# Design review: a nanobody against a bacterial sulfotransferase family protein

The target is a sulfotransferase family protein from bacteria.

Target sequence: MRVFVLNTGRCGSVTFANACGELTDFAVGHESRAHLAGDDRLDFPERHIEVDNRLSWFLGELDERYGDEPLYVHLRRDPEQVARSFARRWDSGDPAGVITAFAGALVKRRTPWPQEQRLEVCRYYVRTVTANIETFLADKPRQMTVWLDEADEWFPLFWERLGGKGDFDAALKHFEVRHNAS

Starting nanobody sequence, numbered sequentially along the chain: QVQLVETGGGLVQPGGSLRLSCTASGFNFSYFAMNWVRQAPGKGLEWLSGIEGDSGTTSYADSVKGRFTISRDNAKNTLYLQMNSLQPDDTAVYFCARSYVDNPSSDLSPMAYWGQGTQVTVSS

Predicted starting complex, target first:
């Protein structure tokens, strides 16, 4: 079984991945193939959990390669909090950042965004990617939509779905730690 | 229960070599990146090297590149560090550490589980 954790970014990907590292019989990646292109980019092994927000840009190829076989997890956080987190990091200087690519290249802006417009651009990013994920998942038989701040409710079900092998209490504790410094 | 046990430390003369081993149990060894970290007397932790479980891709801190070689034997659940050209500044407790994930190795990767460490002393 393969598990793909889809999200916009800024939704607790590291927390989710680290919690999954307490499973003893799954390999876990966090953006583990994000530096690759071509056939290797989506070539994930069996019994692998991948947490990678960039997969939301490869949904067509993900469908062609794996179809209905994986468990797809839509990891969500309050969309306004996500947008504000991206806006705070706008000047972070990460050339590989998804908001950098979206705001400059995909929106095709010739001039820099005024600072007062940055949050609205981030809201548009979150809305756009969320809609793409939801449309992709609409007919998927193996899916879970999970909210980062409600882990006590969904994480036990997720853990059992994967076979429940490992230190469950240690895994769940990852979600009790603050996920951002703000 | 995850366990990591280091062996192979000891006293060596400057310019000498040691090979450290770390035996792992309680998890699927090949699913996780493994690391070597050291702590010199009175100093903080220094990440030395990492190796991915699936790909076997290795990375090294600049301080040990060319002198140290990380390797793993997934069939034996064992991680290795070959240390050559040892100098007094290499004197430290050496730890085997497991990451949470199997990502490209990095000195910024969080370590989930630690061994108790093995002492390496380089002295005349």
């Amino acid at each position: 079984m393969r598990v793909f954790v889809l999200n916009t970014g800024r939704c607790g990907s590291v927390t989710f991945a680290n919690a999954c590292g307490e499973l003893t019989d799954f390999a876990v990646g966090h953006e583990s193939r994000a530096h690759l292109a071509g056939d290797d980019r989506l070539d994930f092994p069996e019994r692998h959990i991948e947490v990678d927000n960039r997969l939301s840009w490869f949904l067509g190829e993900l469908d062609e390669r794996y179809g209905d076989e994986p468990l797809y997890v839509h990891l969500r956080r309050d969309p306004e909090q996500v947008a504000r987190s991206f806006a705070r990091r706008w000047d972070s200087g990460d050339p590989a950042g998804v908001i950098t690519a979206f705001a400059g290249a995909l929106v095709k802006r010739r001039t820099p965004w005024p600072q007062e417009q940055r949050l609205e651009v981030c809201r548009y990013y979150v809305r756009t990617v969320t809609a793409n994920i939801e449309t992709f998942l609409a007919d998927k038989p193996r899916q879970m939509t999970v909210w980062l701040d409600e882990a006590d409710e969904w994480f036990p079900l997720f853990w059992e779905r994967l076979g429940g092998k490992g230190d469950f209490d240690a895994a769940l504790k990852h979600f009790e730690v603050r996920h951002n410094a703000s | 229960q995850v366990q990591l046990v280091e062996t192979g430390g000891g006293l060596v003369q400057p310019g000498g070599s040691l090979r450290l081993s770390c035996t792992a149990s309680g998890f699927n060894f090949s699913y996780f990146a493994m690391n070597w970290v050291r702590q010199a007397p009175g100093k903080g932790l220094e990440w030395l090297s990492g190796i991915e479980g699936d790909s076997g891709t290795t990375s090294y801190a600049d301080s040990v590149k060319g002198r140290f070689t990380i390797s793993r034997d997934n069939a034996k659940n064992t991680l290795y560090l070959q240390m050559n050209s040892l100098q007094p500044d290499d004197t430290a407790v050496y730890f085997c550490a497991r990451s949470y994930v199997d990502n490209p190795s990095s000195d910024l990767s969080p370590m989930a589980y630690w061994g108790q460490g093995t002492q390496v002393t380089v002295s005349s």

All structures and binding outcomes here are computed rather than measured.

## 1. Candidate D102->N

In the binder's CDR3, D102 makes a backbone-to-backbone hydrogen bond with target V28. The mutant's predicted binding is diminished, so the starting design remains the current lead. The variant has no reliable placement on the target, which leaves the cost of removing this charge unexplained.

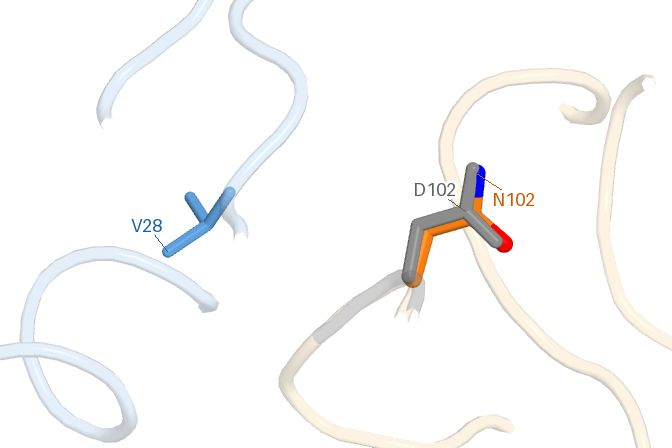
D102->N beside target V28, with the old side chain gray, the new one orange and the target blue. Only one of the repeated predictions is pictured each time, with dashes for its possible hydrogen bonds; the discussion ignores those that don't recur across predictions.

## 2. Candidate N28->S

The backbone of N28, in CDR1, hydrogen-bonds to that of target T24. After N28->S, the modelled interface is plausibly far less stable. No dependable pose emerges, and since serine retains the same backbone groups, the original contact does not explain the drop.

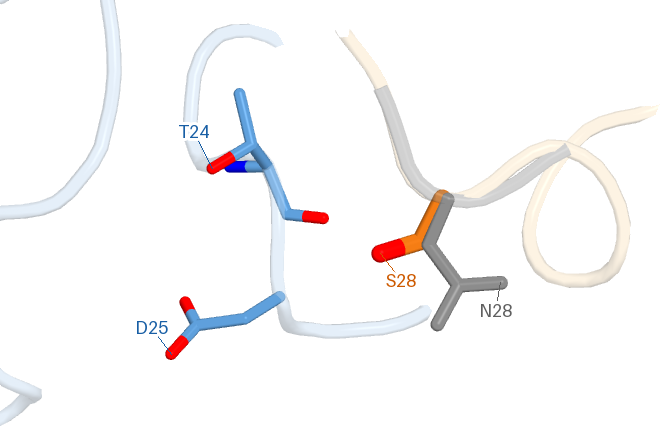
N28->S laid onto the earlier design's pose, near target T24 and D25.

## 3. Candidate R98->N

R98 in CDR3 donates a hydrogen bond to the backbone of target G21. The variant's predicted interaction loses much of its strength against the current lead. Its binding geometry is uncertain, but asparagine is probably too short to reach the carbonyl that arginine engages.

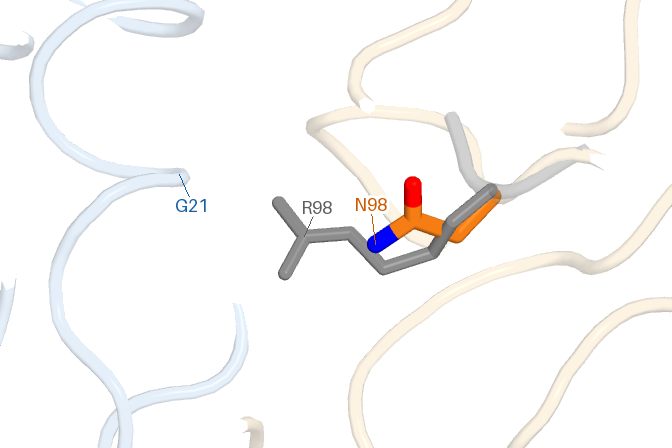
R98->N overlaid on the earlier pose, with target G21.

## 4. Candidate Y31->R/N103->T/P110->E

Y31 in CDR1 rests against target D25, F26 and A27. In CDR3, N103 hydrogen-bonds to the backbone of target H30, while P110 has no consistent partner. Applied to the current lead, these replacements strongly disfavor predicted binding. The pose is unresolved. Losing the aromatic ring may matter, but no single replacement can be blamed.

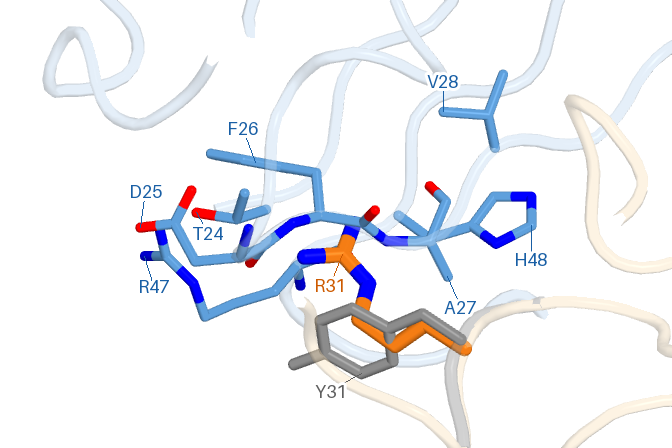
Y31->R on the earlier pose, with target T24 through V28, R47 and H48.

## 5. Candidate F27->K/Y31->R/Y100->R

In CDR1, F27 lies against target T24 and Y31 covers target D25 through A27. Y100 in CDR3 meets target N18 and H174. When introduced into this binder, the replacements are expected to impair binding severely. No clear docking results. Flexible cations may be poor substitutes for broad rings here, though their separate effects are unknown.

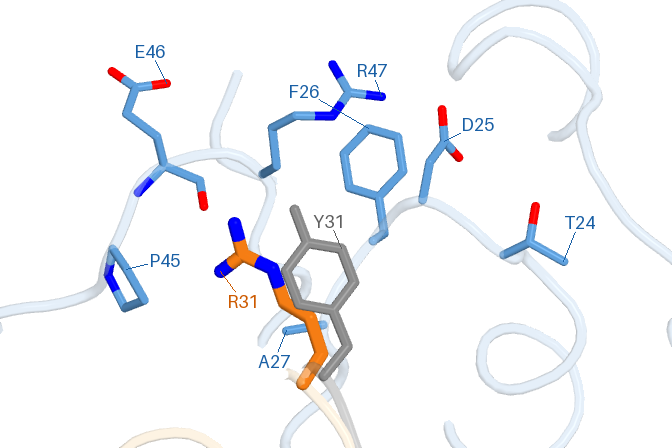
Y31->R on the earlier pose, with target T24 through A27 and P45 through R47.

## 6. Candidate V101->F

V101 in CDR3 nestles against target A17 and V28, between a helix and a strand. The mutant's computed binding is greatly diminished. Its contacts cannot be assigned with confidence. Both side chains are hydrophobic, so the likely problem is fitting a phenyl ring into a space suited to valine.

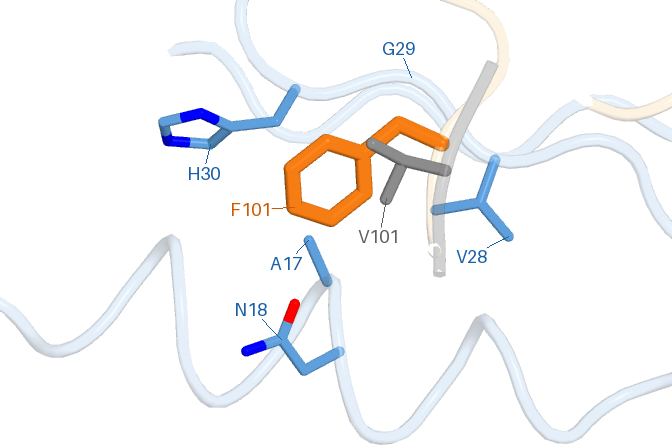
V101->F with target A17, N18 and V28 through H30.

## 7. Candidate F27->R/Y31->R/Y113->I

Binder F27 and Y31 together cover target T24 through A27, and Y113 in CDR3 both leans on and hydrogen-bonds to target E22. After these replacements, the predicted interface is far less stable, and the starting design is still the current lead. The variant finds no convincing pose. It gives up aromatic surfaces and a hydrogen-bond donor, any of which could contribute.

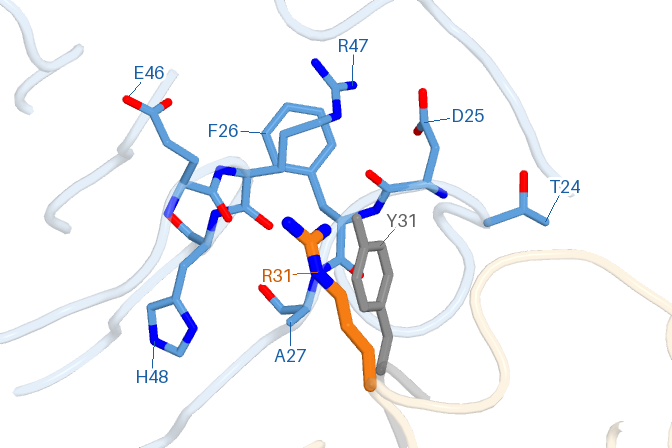
Y31->R on the earlier pose, with target T24 through A27 and E46 through H48.

## 8. Candidate N28->S/D102->N/N103->T

Binder N28 and D102 pair through their backbones with target T24 and V28, respectively, and binder N103 bonds to the backbone of target H30. The variant's predicted interaction gains considerable strength over the current lead, and all three replacements carry forward.

Both backbone pairings persist. Binder S28 adds a hydrogen bond to the target T24 backbone, N102 now packs against target V28, and T103 has no lasting contact. N28->S and D102->N each lose ground alone, and N103->T is not tested alone. The gain may therefore come from threonine reshaping CDR3 or from the replacements acting together.

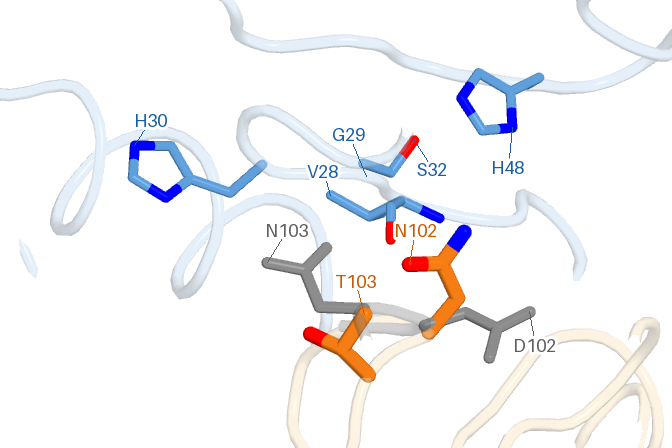
D102->N and N103->T with target V28 through H30, S32 and H48.

## 9. Candidate P110->Q

P110 in CDR3 makes no sustained contact with the target. Applied to the current lead, P110->Q favors predicted binding and is kept. The glutamine only grazes target V14 and N18. Its longer, polar side chain may suit this helix surface, or removing proline may let the loop settle differently.

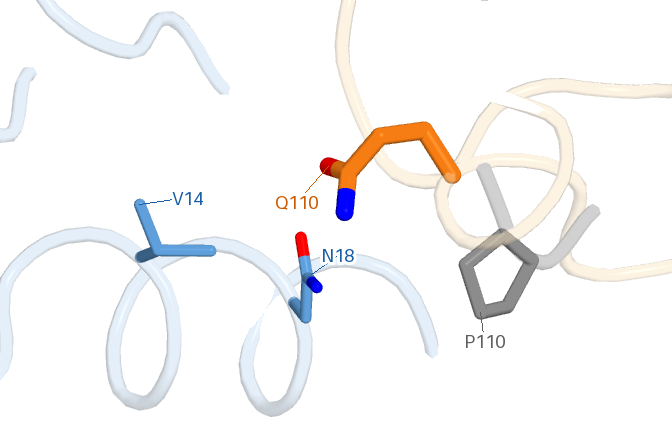
P110->Q with target V14 and N18.

## 10. Candidate Y31->N

The ring of binder Y31 spans target D25, F26 and A27. When introduced into this binder, Y31->N sharply impairs modelled binding and is set aside. Asparagine still meets target F26 and A27 but loses D25, which suggests that a small amide cannot cover this stretch as the ring does.

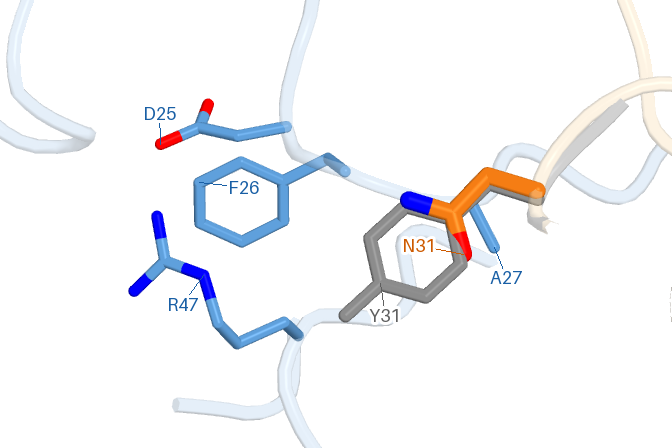
Y31->N with target D25, F26, A27 and R47.

## 11. Candidate F27->S

F27 in CDR1 sits against target T24. The mutant's predicted binding is greatly diminished, so phenylalanine stays. No trustworthy pose is available. Serine probably lacks the bulk to cover target T24, and the ring may also support the shape of CDR1.

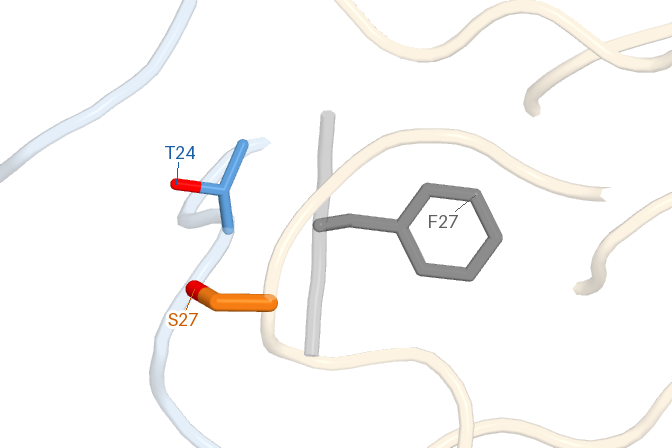
F27->S overlaid on the earlier pose, beside target T24.

## 12. Candidate S28->Q

Binder S28 pairs backbone to backbone with target T24 and makes a further hydrogen bond to that residue's main chain. After S28->Q, the modelled interface is plausibly more stable, and this candidate becomes the current lead. Glutamine keeps only the backbone pairing, so the contacts do not explain the gain. Serine's extra bond appears dispensable.

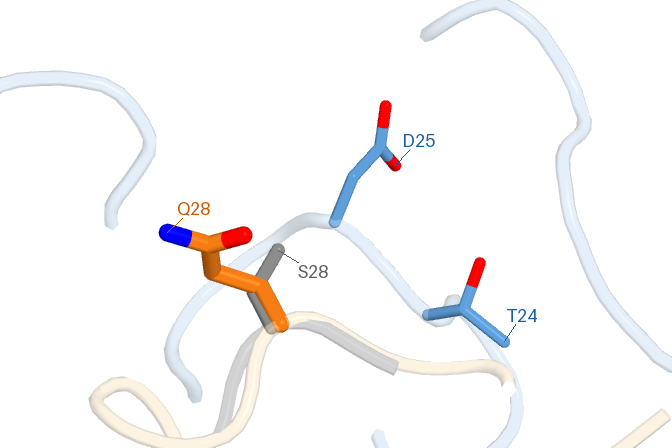
S28->Q with target T24 and D25.

## 13. Candidate Y113->F

Y113 in CDR3 lies against target E22 and hydrogen-bonds to it. The variant's computed interaction loses a great deal of strength against the current lead, so tyrosine is retained. Phenylalanine merely brushes target E22, and binder F32 loses its contact with target G21. The hydroxyl likely anchors the ring at the carboxylate, helping to seat neighboring parts of the interface.

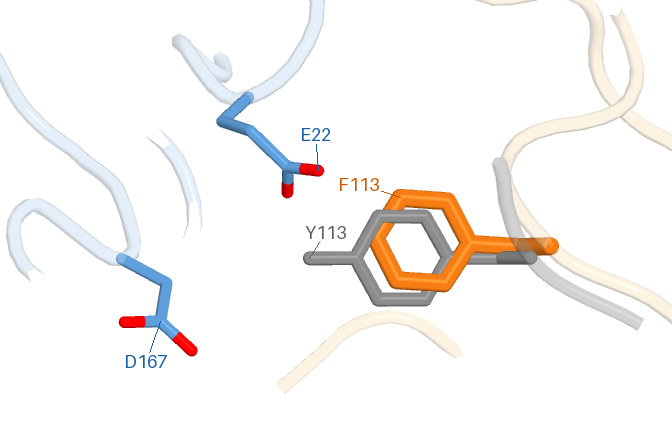
Y113->F with target E22 and D167.

## 14. Candidate N102->S

N102 in CDR3 pairs with the backbone of target V28 and also packs against that residue. Applied to the current lead, N102->S disfavors predicted binding and is dropped. Serine keeps the pairing but trades the packing for another hydrogen bond to the same backbone. In this setting, asparagine's fuller contact seems worth more than the added bond.

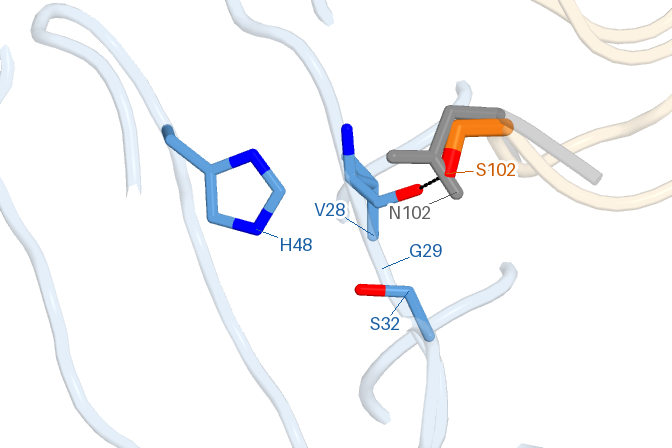
N102->S with target V28, G29, S32 and H48.

## 15. Candidate F32->Y

In the current lead, F32 of CDR1 rests on target G21 and T24. When introduced into this binder, F32->Y is predicted to impair binding severely, and it is not adopted.

Tyrosine stays on target G21 and hydrogen-bonds to its backbone, but no longer touches target T24. Binder F27 and Q28 also lose their contacts with T24, and binder N102 stops packing against target V28. Accommodating the hydroxyl probably shifts CDR1 away from the target loop.

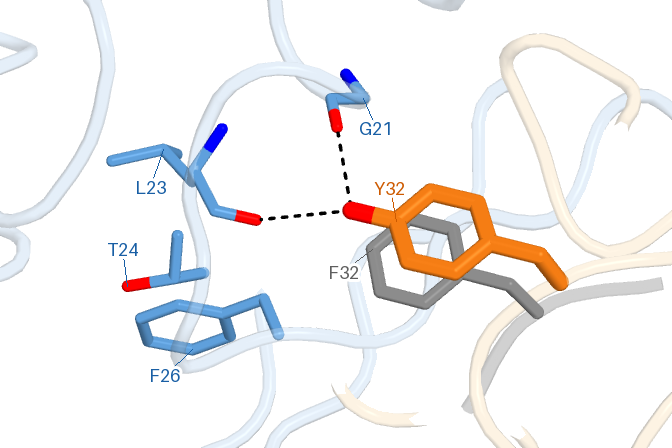
F32->Y with target G21, L23, T24 and F26.

## What this target wants from a binder

The best design overall is candidate 12, which carries N28->Q/D102->N/N103->T/P110->Q relative to the start. Its predicted binding is far better, and its interface is modelled with confidence.

Final sequence: QVQLVETGGGLVQPGGSLRLSCTASGFQFSYFAMNWVRQAPGKGLEWLSGIEGDSGTTSYADSVKGRFTISRDNAKNTLYLQMNSLQPDDTAVYFCARSYVNTPSSDLSQMAYWGQGTQVTVSS

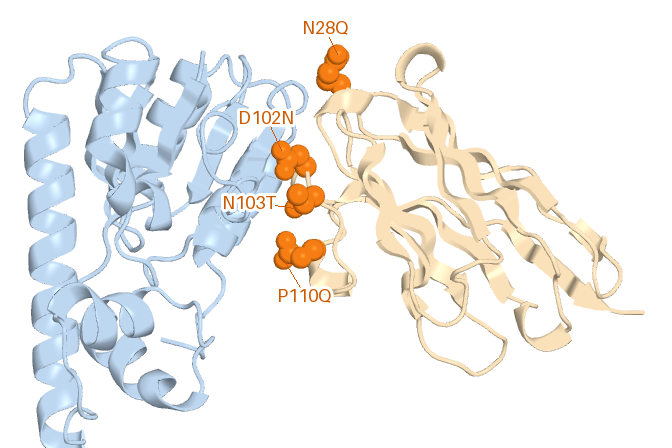
The whole final complex, with the target pale blue, the binder pale orange and side chains that differ from the start as orange spheres.

In CDR1, the predictions favor aromatic rings: F27 on target T24, Y31 across target D25 through A27 and R47, and F32 on target G21 and T24. Binder position 28 pairs with target T24 through its backbone, with glutamine preferred to serine.

In CDR3, they favor a long donor, R98, reaching the target G21 backbone, a compact hydrophobic V101 against target A17 and V28, and Y113 with its hydroxyl on target E22. Binder Y100 covers target N18, G21 and H174, though its contribution is never isolated. Alongside T103, binder N102 is preferred to serine for pairing with and packing against target V28. Glutamine is favored over proline at binder position 110 and hydrogen-bonds to target N18 in the final model.

The predictions argue against shrinking binder F27, Y31 or R98, enlarging V101 to a ring, exchanging several aromatics for cations, adding a hydroxyl to F32 or removing it from Y113. An extra hydrogen bond does not pay here when it costs packing. Replacements at binder positions 28, 102 and 103 are best judged together, since their predicted effects may depend on one another.